The target is a B3/B4 tRNA-binding domain-containing protein from Bacillota.

Target sequence: MLSVTERWKQIHQGASLGLMVVKNVSSLEQYEALQDCKRDLEAVLRATFTSKEELSKSFPISVYSEYYKRYKKTYHVFQQLESIIFKGKSIPDVSPVVESMFMAELKNGLLTAGHEYAALNLPLTLDVATGNETYTLINGKKQAVKPQDMILSDAADIISSIIYGPDLRTCILPDTKDVVFIVYAPVGISRDMVINHFTDIYAYVKLASPEARIDQQHVYA

Starting nanobody, numbered sequentially along its chain: QVQLVESGGGMVQPGGSLRLSCAASGFSIGNYNMSWVRRAPGKGPEWVSVIRVINGEKSYADSVEGRFTISRDNAKNTLYLQMNSLKPEDTALYYCARLDKTEGYPYLYWGQGTQVTVSS

Computed backbone of the complex, before any changes:
Amino acid sequence: MLSVTERWKQIHQGASLGLMVVKNVSSLEQYEALQDCKRDLEAVLRATFTSKEELSKSFPISVYSEYYKRYKKTYHVFQQLESIIFKGKSIPDVSPVVESMFMAELKNGLLTAGHEYAALNLPLTLDVATGNETYTLINGKKQAVKPQDMILSDAADIISSIIYGPDLRTCILPDTKDVVFIVYAPVGISRDMVINHFTDIYAYVKLASPEARIDQQHVYA
Amino acid sequence: QVQLVESGGGMVQPGGSLRLSCAASGFSIGNYNMSWVRRAPGKGPEWVSVIRVINGEKSYADSVEGRFTISRDNAKNTLYLQMNSLKPEDTALYYCARLDKTEGYPYLYWGQGTQVTVSS
Repeated sequence: MLSVTERWKQIHQGASLGLMVVKNVSSLEQYEALQDCKRDLEAVLRATFTSKEELSKSFPISVYSEYYKRYKKTYHVFQQLESIIFKGKSIPDVSPVVESMFMAELKNGLLTAGHEYAALNLPLTLDVATGNETYTLINGKKQAVKPQDMILSDAADIISSIIYGPDLRTCILPDTKDVVFIVYAPVGISRDMVINHFTDIYAYVKLASPEARIDQQHVYA
Repeated sequence: QVQLVESGGGMVQPGGSLRLSCAASGFSIGNYNMSWVRRAPGKGPEWVSVIRVINGEKSYADSVEGRFTISRDNAKNTLYLQMNSLKPEDTALYYCARLDKTEGYPYLYWGQGTQVTVSS
């Protein structure tokens, strides 16, 4: 399903990538249970953190923030948490599958991407960018990758990078039935954290999609 | 509650024209970058066009430039795609999408799509 290059192993020693395939996802099922969990999660997050400084230094937020800082970027999960906890914002109403992924990201702090399974040209390759590659982001813009960033490709093109996120070609659509979830785990993020994160994603997905099932789950290092 | 409802798809012969509409509710389309995305049979989504908040700037994929025109009517809260000189390879499910970059994360709100079929 996925191979890891020697260069990635050398440059990102101790990092890993989680992969979970969930099949029979549906947007036609009951949505209210997921919305209730969304409100409960917001309340828990607001009760857990009392300052922006506490949040920014928390594990695992700090791990990703250090990664992003090398590229003069801010970790977007931190920004989302800040808005929800300290500015009264809500978790966005997008779609059940995407909300499930966002809720798990906010709960666990782990960087997650979702892809339409049917759009992937397998196998996947986890690699390190040279900085000369480009890919098409969700907004249709051709984006040059950052040198030494982690990138994931299928047989046709790059499908995500840590810094710039997922591509358009393989993104989740409203009629998506089968989803591949990817977790980028830099050094400091354990295998158990990745597995627990997938358990949370699947639990949220099941609230809106009772027929959903895990087809595959792997952690690559 | 953000909703996007596409309409105006159908069957058309090669060389024909269609105009797609996307009725938006729950937000003002003038405040967001809005795009059209299509999915051909057996393929993943392909970006078609975007109209940006900044000056209403428009961009098109190479495969449709010169044939398709994106526009919006803020008073009707509706996005349009005028498709001219249609080809069989334009056959696809066409989605209206709002690009949201809230909190630094790019994601799209999608409509359900409208089918365009170009065949003799």

All structures and binding outcomes described here are computed, and none is measured.

In the first trial, Y105→R + Y107→F + L108→T, all in the binder's CDR3 loop, is predicted to boost binding. Y105 rests against target H76. Arginine keeps that contact, reaches target G165, and hydrogen-bonds to target Y68 and the backbone of I162. F107 retains the target's nonpolar P92, V94 and F102 and adds V98, while T108 stays against target I138. The credit cannot be divided from this trial alone, and all three changes enter the working design.

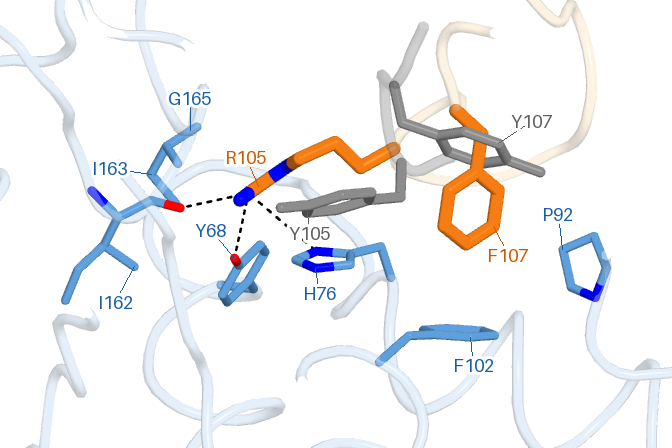
Y105→R and Y107→F near target Y68, H76, P92 and F102, with old side chains gray, new ones orange and target residues blue. Each close-up shows one of several predicted models, with close polar atoms joined by dashes; the description keeps to bonds found in a majority of the models.

Next, G104→D leaves predicted binding about the same. The glycine backbone hydrogen-bonds to target Q79, whereas aspartate forms a salt bridge with target K73. One polar interaction seems to offset the loss of the other, and glycine stays.

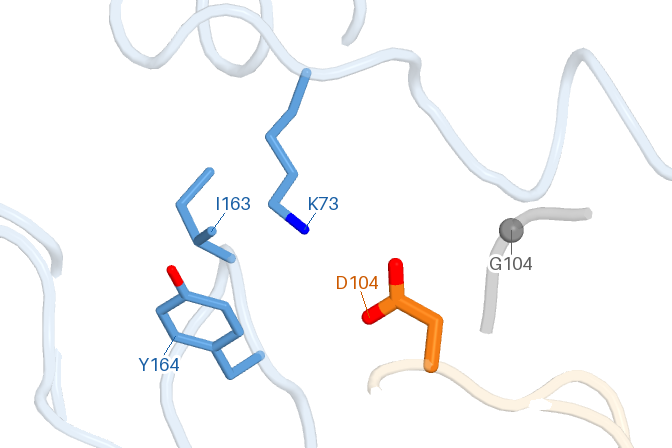
G104→D near target K73, I163 and Y164, with the old binder overlaid on the new pose.

F107→I also makes little difference to predicted binding. The smaller isoleucine keeps target F102 but gives up P92, V94 and V98. Nearby shifts may compensate, including a new salt bridge from binder R105 to target E105. The working design keeps phenylalanine.

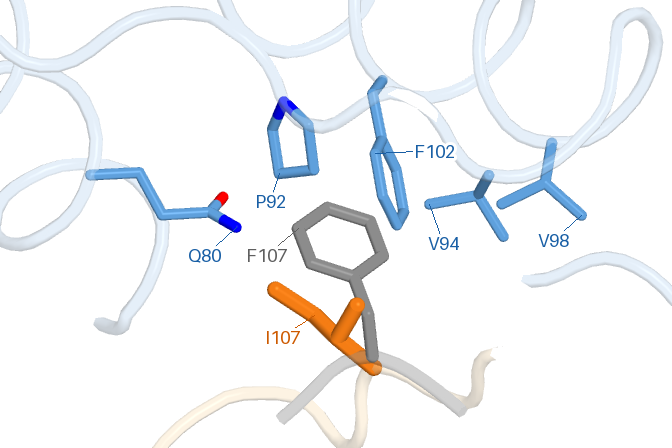
F107→I beside target P92, V94, V98 and F102.

Reversing a CDR3 charge with E103→R gives a comparable predicted binder. Glutamate only grazes target Q79 and S83. Arginine lies against Q79 and pairs with target E82, but it also approaches the target's positive K87, so attraction and repulsion may cancel. The change is not kept.

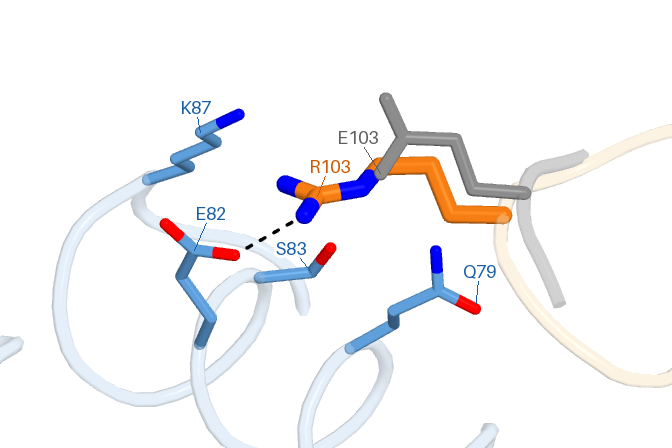
E103→R among target Q79, E82, S83 and K87.

The combination G104→D + F107→Y + T108→L is predicted to diminish binding. Position 104 loses its backbone hydrogen bond to target Q79, and Y107 holds target V94 and F102 but not P92 or V98. L108 meets target I138, as threonine does. Since G104→D alone is neutral, the reversions at 107 and 108 may be responsible, though the changes could interact. None is adopted.

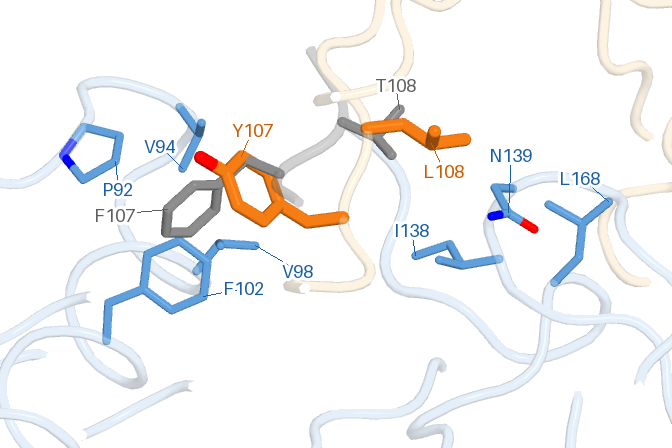
F107→Y and T108→L near target P92, V94, F102 and I138.

E103→G yields a better predicted binder. Neither residue makes much contact: glutamate skims target Q79 and S83, and glycine skims H76, Q79 and Q80. The neighbouring binder residue T102, however, now settles against target Q80, P92 and F102. Glycine's flexibility plausibly allows this fit, outweighing the hydrogen bonds lost from binder Y95 to target D175 and from binder G104 to target Q79. G103 joins the working design.

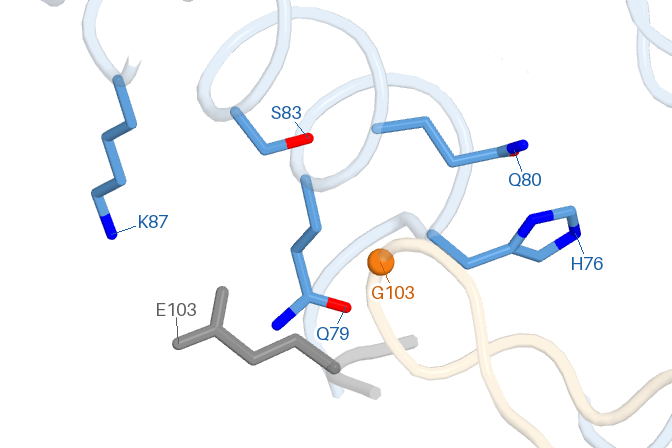
E103→G beside target H76, Q79, Q80 and S83.

With R105→M + F107→Y + T108→L, the nanobody becomes a far poorer predicted binder. In the working design, R105 now lies against target H76 and F102, pairs with E105 and hydrogen-bonds to the backbone of T112. Methionine cannot reproduce those polar interactions. The variant cannot be placed reliably on the target, however, so there are no new contacts to compare, and no single change can be blamed. All three are dropped.

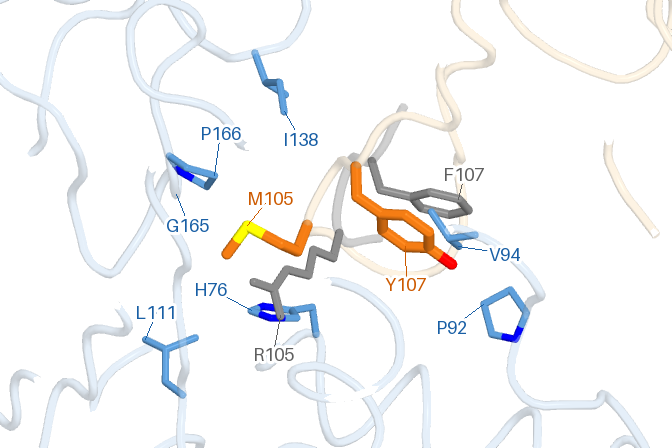
R105→M and F107→Y with target H76, P92, V94 and G165.

On its own, R105→Y is predicted to diminish binding sharply. Tyrosine touches target H76, G165 and P166 but replaces neither the salt bridge to E105 nor the hydrogen bond to T112. Binder T102 also slips off target P92 and F102. The site appears to prefer a long, positively charged hydrogen-bond donor to an aromatic ring, and arginine remains.

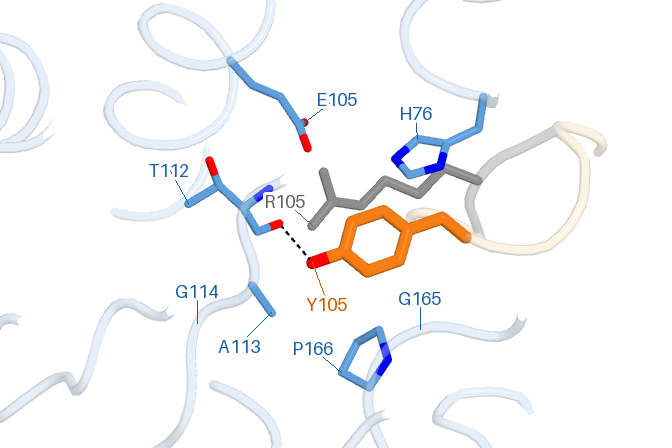
R105→Y among target H76, E105, T112, G165 and P166.

Y109→P, at the end of CDR3, makes a much poorer predicted binder. Tyrosine rests on target D93 and V94, while the proline variant has no dependable modelled placement. Losing the aromatic ring, constraining the backbone, or both could account for this. Tyrosine is retained.

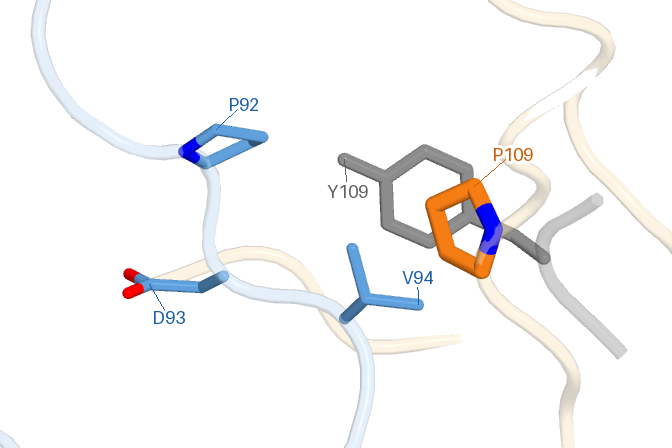
Y109→P beside target P92, D93 and V94.

Near the start of CDR3, L99→V is predicted to diminish binding greatly. Both side chains touch target N139, so that contact does not explain the result. Further along the loop, binder T102 loses target Q80, P92 and F102, which suggests that the shorter, β-branched valine alters how CDR3 sits. Leucine stays.

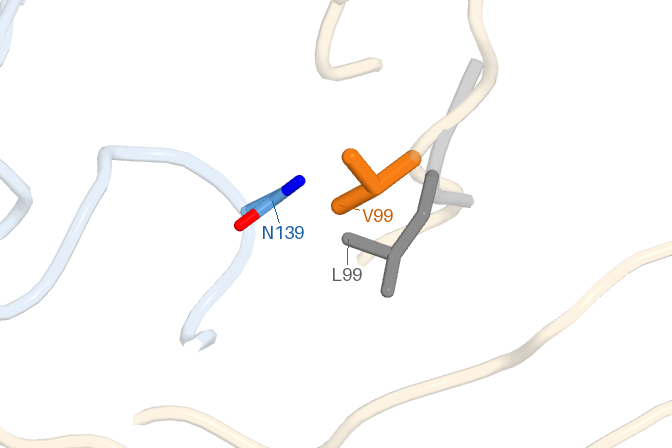
L99→V next to target N139.

In the next trial, T102→F is predicted to boost binding. Threonine touches target Q80, P92 and the target's own F102. Phenylalanine keeps these, extends to target I84 and L106, and hydrogen-bonds through its backbone to Q80. The ring probably fills a largely hydrophobic pocket more completely. Meanwhile, binder R105 gains a hydrogen bond to target H76 but loses target F102, E105 and T112, so its salt bridge appears dispensable. The change is carried into the working design.

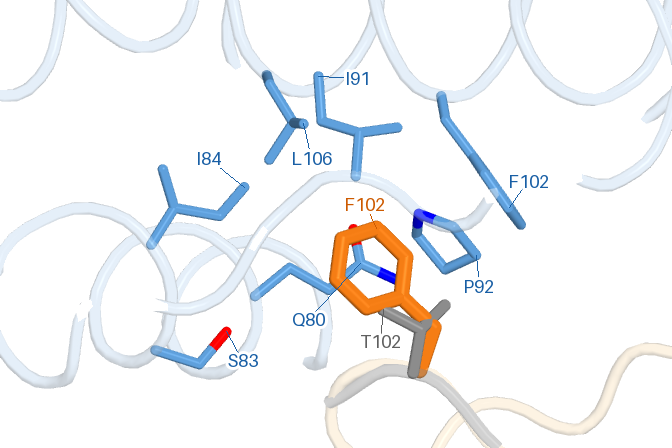
T102→F among target Q80, I84, P92, F102 and L106.

A far poorer predicted binder results from L99→D. Leucine sits against target N139, which aspartate scarcely reaches, and the binder's framework residue Y95 loses target L173. A short, charged side chain may both pack poorly here and be costly to strip of water. The change is discarded.

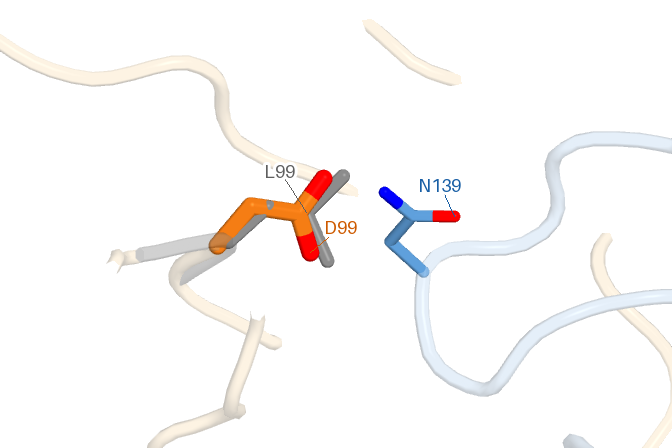
L99→D next to target N139.

Enlarging the binder's ring with F102→W leaves predicted binding essentially unchanged. Tryptophan preserves phenylalanine's contacts, adds target I91 and hydrogen-bonds to target S83. The pocket seems to have room for it, but the added contacts bring no clear benefit, and the working design keeps phenylalanine.

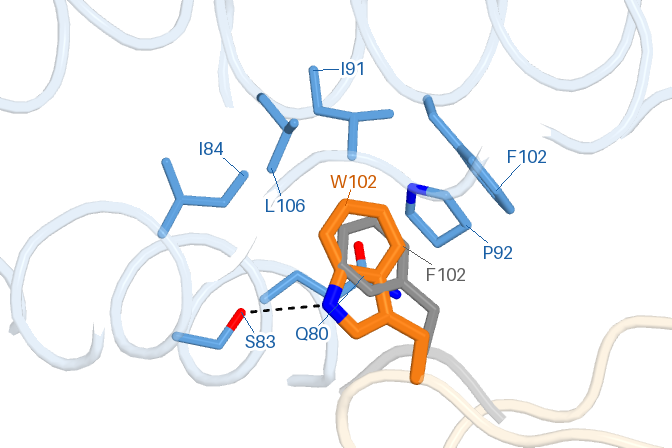
Binder F102→W among target Q80, S83, I84, I91 and P92.

At the same position, F102→V is predicted to diminish binding severely. Valine reaches only target P92, losing I84, F102, L106 and Q80, including the backbone hydrogen bond. Binder R105 regains its salt bridge to target E105 without rescuing the design. Like threonine, valine is probably too small to fill the pocket, and it is not kept.

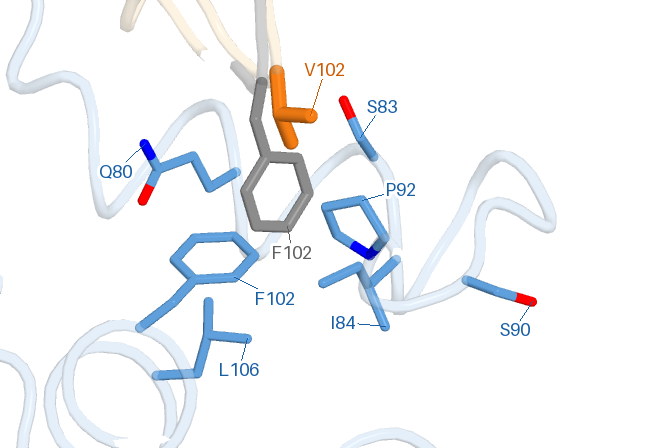
Binder F102→V among target Q80, I84, P92, F102 and L106.

L99→Y produces a much poorer predicted binder. The nanobody docks differently, with tyrosine against target L173 and P174 instead of leucine's partner N139. The larger ring may not fit the original arrangement, and leucine is retained.

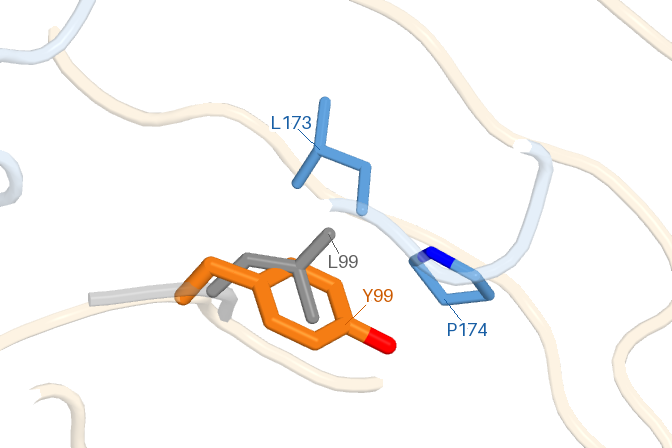
L99→Y near target L173 and P174, with the old binder overlaid on the new pose.

The best design overall carries T102→F + E103→G + Y105→R + Y107→F + L108→T. It is a far better predicted binder than the starting nanobody, and its interface is modelled with confidence.

Final sequence: QVQLVESGGGMVQPGGSLRLSCAASGFSIGNYNMSWVRRAPGKGPEWVSVIRVINGEKSYADSVEGRFTISRDNAKNTLYLQMNSLKPEDTALYYCARLDKFGGRPFTYWGQGTQVTVSS

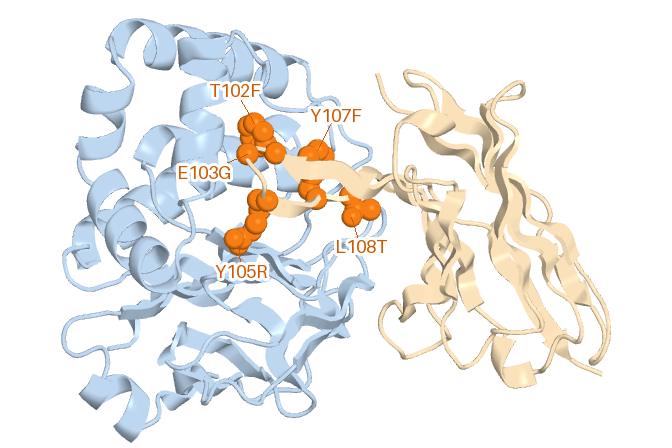
The final complex, with the target pale blue, the binder pale orange and side chains that differ from the start as orange spheres.

Against this target, the predictions favor a CDR3 with a large aromatic residue at 102, either phenylalanine or tryptophan, reaching target Q80, I84, P92, F102 and L106. They favor glycine beside it at 103, arginine at 105 against target H76, leucine at 99 against target N139, and tyrosine over proline at 109 against target V94. Binder position 107 accepts nonpolar phenylalanine or isoleucine next to target F102, while threonine at 108 is supported only in combination with other changes.

The binder's framework, never varied, supplies the rest of the modelled interface. R39 pairs with target D175, W47 meets target G140, and P45, Y95 and W110 cover the target loop around L173.

The changes to avoid, by these predictions, are small β-branched residues at 102, tyrosine at 105, proline at 109, and valine, aspartate or tyrosine at 99. New salt bridges from 103 or 104 bring no predicted gain, so filling the hydrophobic pocket and letting the loop settle around it appear to matter more than adding charge pairs.